# Antibody Fv design against a Flavobacterium Bet v I/Major latex protein domain-containing protein

Target (residues written without a prefix): MGTEKQSVASQGIVNCNSSIIWQKLIEFGGTEKFVPELIERVVVEGTGIGSIRTIHIKGGGEIIEKLTSVNADKMEMKFIIISTPMPIQNYEGIFTVTHIDDTTCSVLFESIYNVLPEQKAEIYNVIKDFQTVFISNLDK

Starting Fv (heavy chain H:, light chain L:, each numbered sequentially): VH: QVKLQQSGAEFVKAGASVKLSCKTSGYTFTVGAIHWVKQSPGQGLEWIGEIIRITIYANYNQKFKGKATLTVDKSSSTAYMHLNSLTSEDSAVYYCTSVQNMSASWGQGTTVTVSS VL: DIELTQSPLSLPVSLGDQASISCTSSQSVKNLFGLHMLHWYLQKPGQSPKLLIYTFLIRQSGVPDRFSGSGSGTDFTLKISRVEAADLGIYFCSQKLKKIVTFGGGTKLEIK

All structures and outcomes here are computed predictions, with no measured affinities behind them.

## Step 1

Q to K at position H:100 and F to Y at L:33 together are far inferior by the score. In the baseline, H:Q100 in CDR-H3 hydrogen-bonds to S83, and L:F33 in CDR-L1 nestles among L38, I57, I63, M86 and V126. The variant has no reliable pose. A hydroxyl may suit that hydrophobic pocket poorly, but either mutation could be responsible.

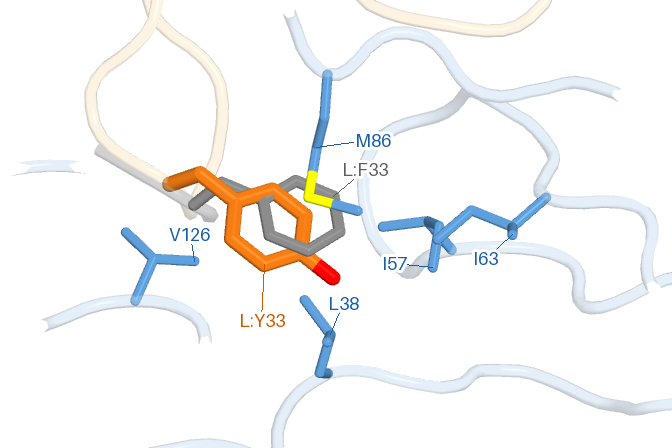
L:33 F to Y near L38, I57, I63, M86 and V126, with the old side chain gray, the new orange and target residues blue. Here and below, any dashes link polar atoms that lie close in one sampled model; the text follows the consensus of the predictions, so the two can differ.

## Step 2

With I to W at H:52 and F to V at L:33, the predicted effect is strongly negative. H:I52 in CDR-H2 originally rests against E62, and the new binding mode is uncertain. Tryptophan might crowd that strand, while valine might underfill the phenylalanine's pocket.

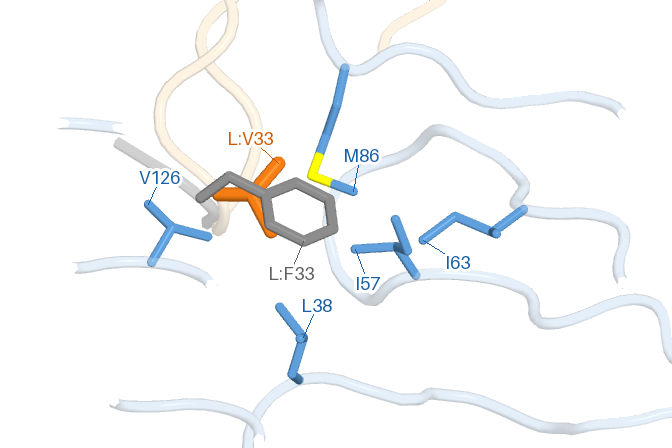
L:33 F to V near L38, I57, I63, M86 and V126.

## Step 3

Y to F at H:57, alone, is inferior by the score. The CDR-H2 tyrosine lies against H56, and phenylalanine yields no dependable pose. Only a hydroxyl is removed, so that group seems useful, although ring packing does not explain why.

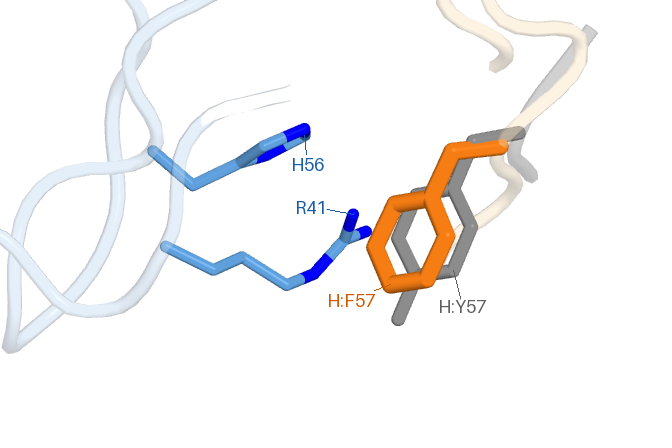
H:57 Y to F beside R41 and H56.

## Step 4

I to G at H:54 plus K to H at L:96 has a large negative predicted effect. H:I54 in CDR-H2 touches the target's I52, and L:K96 in CDR-L3 forms a salt bridge with E62. The variant cannot be placed reliably. Glycine offers no side chain to pack and histidine is mostly neutral, so both contacts may suffer.

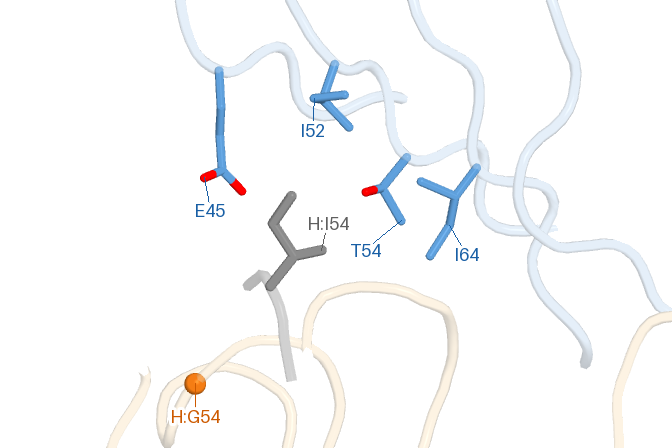
H:54 I to G, overlaid on the baseline pose, near E45, I52, T54 and I64.

## Step 5

Pairing I to L at H:54 with Y to E at L:54 proves far inferior by the score. The framework residue L:Y54 hydrogen-bonds to the backbone of P85. No trustworthy pose emerges, but glutamate would be a poor donor to a backbone carbonyl. Leucine's different branching could also disturb the fit against I52.

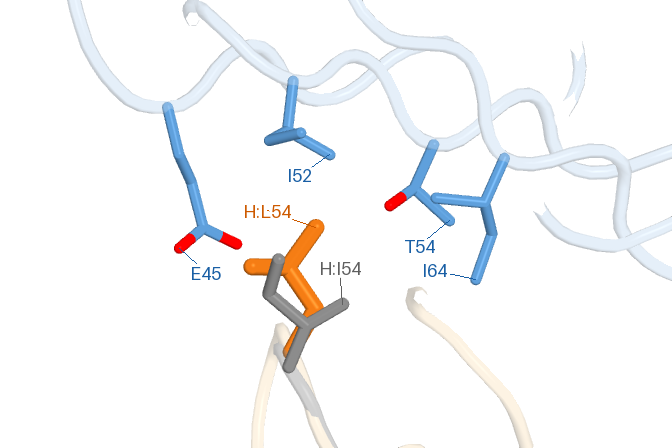
H:54 I to L, overlaid on the baseline pose, near E45, I52, T54 and I64.

## Step 6

For L to V at L:35, the predicted effect is negative. This CDR-L1 leucine covers M86 and P87 in a target loop. Valine's placement is uncertain; it is also hydrophobic, but perhaps too short to cover the same surface.

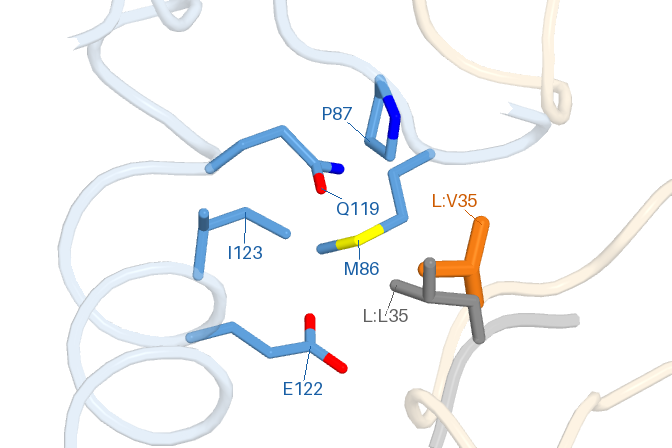
L:35 L to V near M86, P87, Q119, E122 and I123.

## Step 7

I to F at H:54, by itself, is markedly inferior by the score. The baseline's contact with I52 gives way to an unresolved pose. A rigid aromatic ring may fit this stretch of sheet badly, despite being hydrophobic.

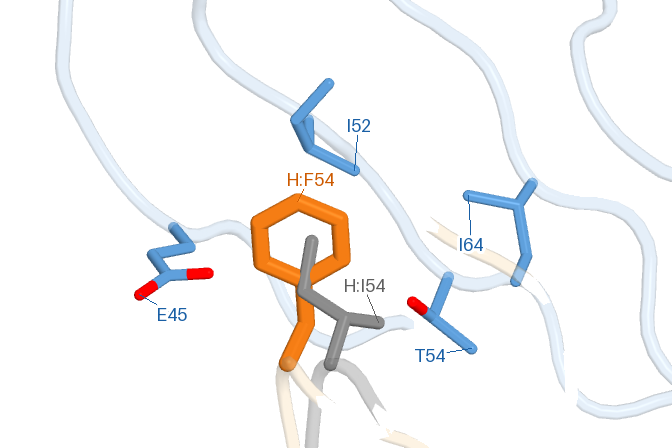
H:54 I to F near E45, I52, T54 and I64.

## Step 8

G to E at H:32, combined with L to V at L:35, has a strongly negative predicted effect. H:G32 in CDR-H1 only grazes I64 and S83, and the variant's pose is unreliable. The drop exceeds that for valine alone, suggesting that glutamate adds a penalty, perhaps for lack of room.

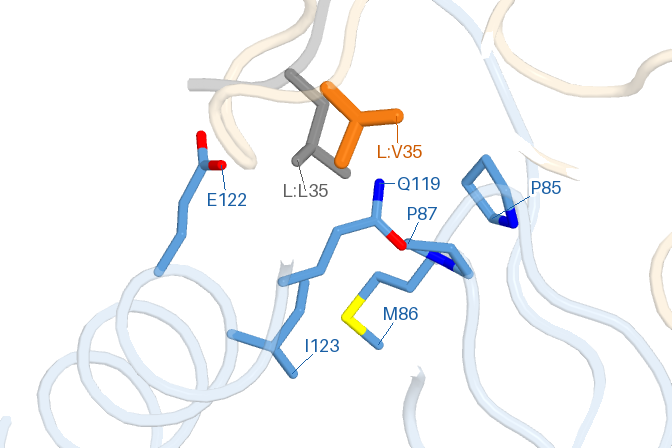
L:35 L to V near P85, M86, P87, Q119, E122 and I123.

## Step 9

The variant with E to D at H:50 and Y to R at H:57 is inferior by the score. In CDR-H2, H:E50 sits near the like-charged E62 and H:Y57 leans on H56. No clear pose results. Aspartate keeps the negative charge, while arginine gives up the phenol ring; their effects cannot be separated.

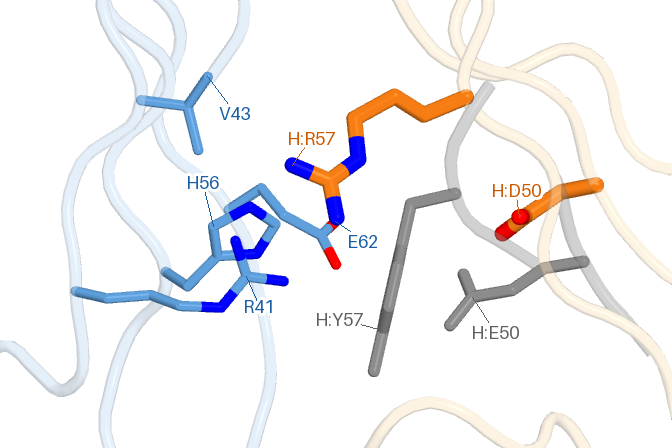
H:57 Y to R and H:50 E to D near R41, V43, H56 and E62.

## Step 10

The predicted effect of T to R at H:55 with I to F at L:58 is strongly negative. H:T55 in CDR-H2 meets T54, and L:I58 in CDR-L2 meets L116 and Q119. Both replacements are bulkier and might crowd these contacts, though the model is too uncertain to show it.

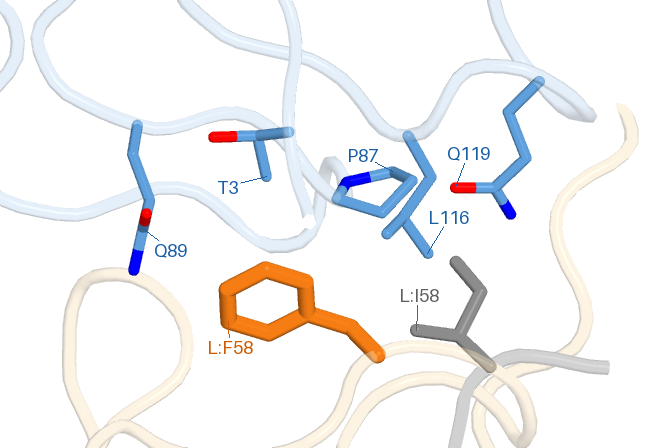
L:58 I to F near T3, P87, Q89, L116 and Q119.

## Step 11

F to L at H:29 with I to R at H:54 is far superior by the score and becomes the baseline. Where isoleucine touched I52, H:R54 forms a salt bridge with E45 and lies along I64. Arginine plausibly suits this mixed surface by joining a charged tip to a flexible aliphatic stem. In CDR-H1, H:F29 had no stable contact and H:L29 merely brushes I82, but its contribution is not isolated.

The backbones of H:T30 and H:A33 gain hydrogen bonds to S83 and E62 respectively, and H:T55 gains one to H56. H:V31 leaves I64 and I82, and H:M102 leaves I88.

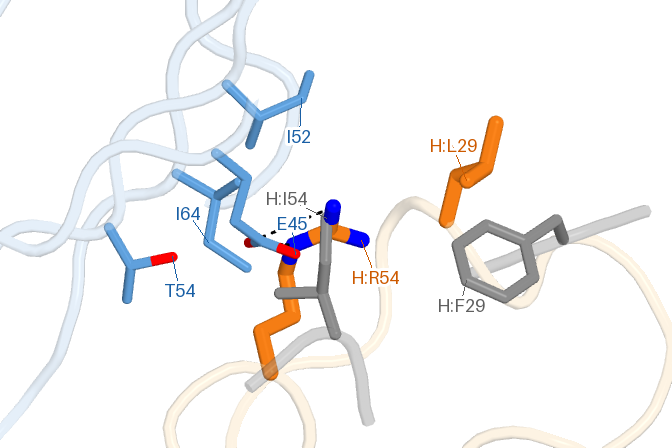
H:54 I to R and H:29 F to L, shown with E45, I52, T54 and I64.

## Step 12

R to N at H:54 and T to L at H:55 have a large negative predicted effect. H:N54 hydrogen-bonds to E45 and T54 but lacks the salt bridge and I64 packing. H:L55 touches V43, E45 and T54 but loses H56. The new backbone bonds from H:T30 and H:A33 also vanish, as does H:Y57's packing on R41. L:K96 recovers a salt bridge with E62, apparently too little compensation.

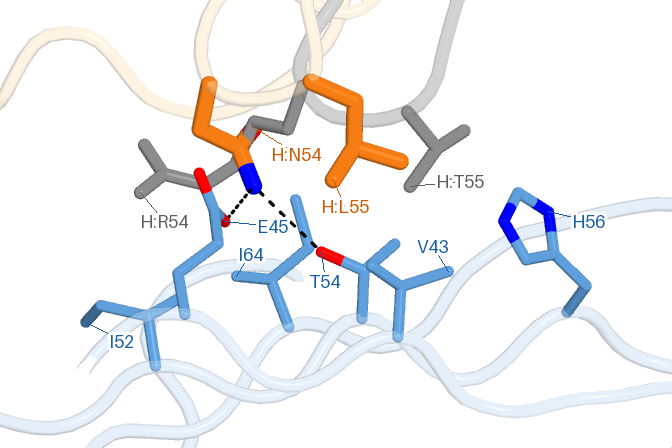
H:55 T to L and H:54 R to N near V43, E45, I52, T54, H56 and I64.

## Step 13

F to V at L:33 with K to S at L:96 is far inferior by the score. In this baseline L:F33 still fills its pocket, while L:K96 rests on G60. The variant has no dependable pose. As in step 2, valine may leave a cavity, though it is again accompanied by another mutation.

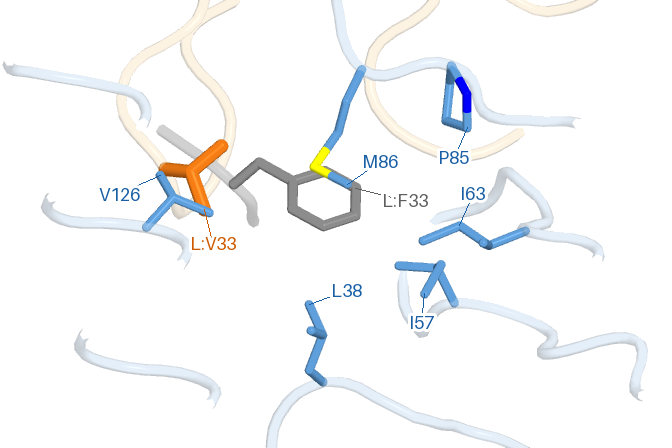
L:33 F to V, overlaid on the baseline pose, near L38, I57, I63, P85, M86 and V126.

## Step 14

For G to L at H:32 plus G to W at L:34, the predicted effect is strongly negative. H:G32 skims E62, I64 and S83, and L:G34 in CDR-L1 skims E122. The resulting pose is uncertain. Either glycine may permit a close approach or loop shape that a large side chain prevents.

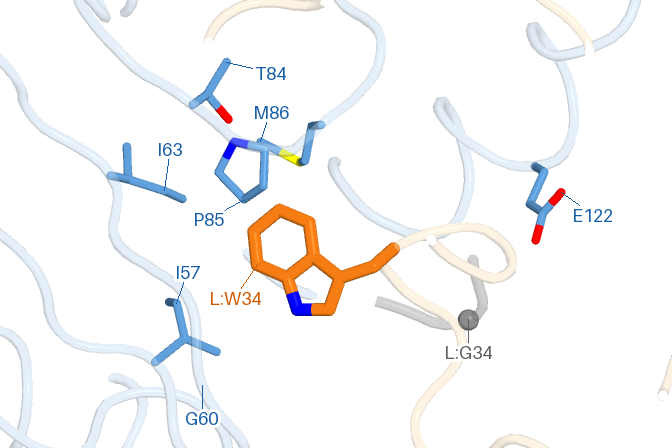
L:34 G to W, overlaid on the baseline pose, near I57, G60, I63, T84, P85, M86 and E122.

## Step 15

T to S at H:30 is superior by the score and is carried forward. Both versions of this CDR-H1 residue hydrogen-bond to S83 through their backbone, which needs no methyl group. Elsewhere, L:L35 loses contact with M86. The contacts do not explain the gain.

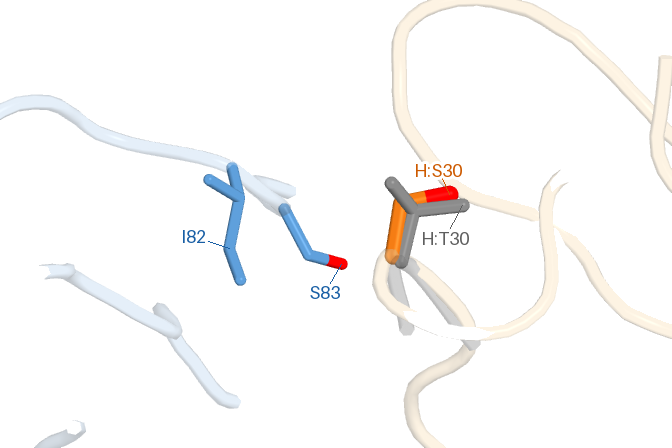
H:30 T to S beside I82 and S83.

## Step 16

H to R at L:36 with K to L at L:96 has a positive predicted effect, and both join the baseline. Neither residue at L:36 in CDR-L1 holds a target contact. L:L96 rests on G60 as lysine did, suggesting that charge is dispensable there.

L:L32 gains G59, L:T55 gains P87, and L:L35 trades P87 for V126. H:Q100 loses T84 packing and its bond to the E62 backbone. The benefit may come from this resettling and cannot be assigned to either mutation.

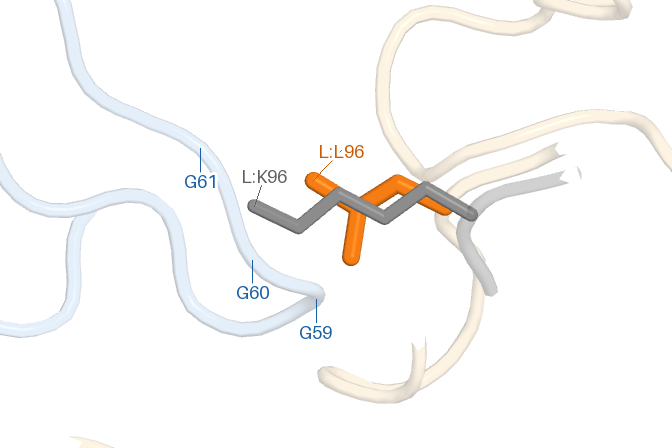
L:96 K to L beside G59, G60 and G61.

## Step 17

I to S at H:52 with L to N at L:57 is superior by the score and is kept. H:52 exchanges packing on H56 for a hydrogen bond to E62. In CDR-L2, L:57 goes from grazing Q119 to hydrogen-bonding with it. Small polar groups plausibly suit these polar partners, though neither is tested alone.

H:Q100 regains its E62 backbone bond and packs against T84 and P85, while H:E50 no longer sits close to E62. H:Y57 loses H56, and L:T55 loses P87.

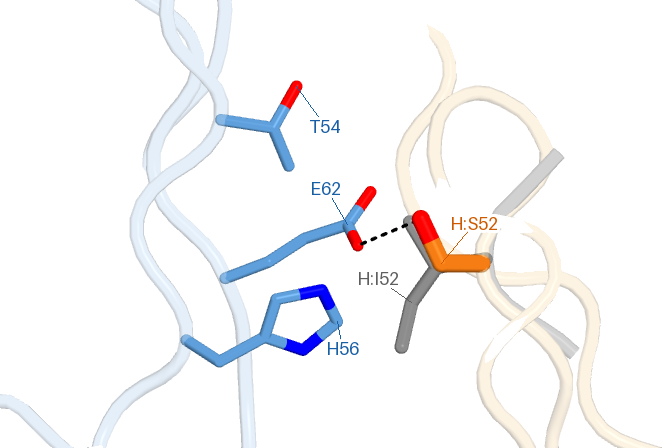
H:52 I to S near T54, H56 and E62.

## Final design

The best design carries the mutations from steps 11, 15, 16 and 17. It is far superior to the start by the score, with a confidently predicted interface.

Final sequence: VH: QVKLQQSGAEFVKAGASVKLSCKTSGYTLSVGAIHWVKQSPGQGLEWIGEISRRTIYANYNQKFKGKATLTVDKSSSTAYMHLNSLTSEDSAVYYCTSVQNMSASWGQGTTVTVSS VL: DIELTQSPLSLPVSLGDQASISCTSSQSVKNLFGLRMLHWYLQKPGQSPKLLIYTFNIRQSGVPDRFSGSGSGTDFTLKISRVEAADLGIYFCSQLLKKIVTFGGGTKLEIK

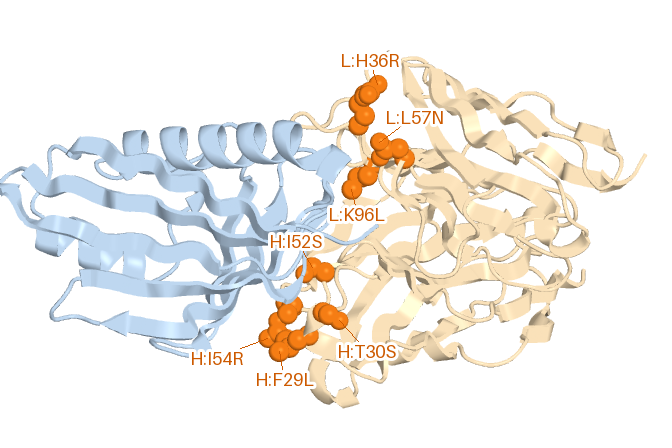
The final complex, with the target pale blue, the binder pale orange and side chains that differ from the start as orange spheres.

## What the predictions favor

On the target's sheet, the predictions favor a long, positive side chain at H:54, joining H:K74 at E45, and small polar residues at H:52 and H:55 for E62 and H56. H:Q100, H:N101 and L:Y54 supply hydrogen bonds along I82 to P85.

On the light chain, they favor phenylalanine at L:33 for the hydrophobic pocket, leucine at L:35 against the helix, and an amide at L:57 beside Q119. L:96 can be nonpolar, while L:K98 and L:K99 pair backbones with G59, and L:K99 forms a salt bridge with E40.

The clearest changes to avoid, each tested alone, are phenylalanine at H:54 or H:57 and valine at L:35. Replacing L:F33 or the glycines at H:32 and L:34 also looks unfavorable, though that evidence comes only from paired mutations.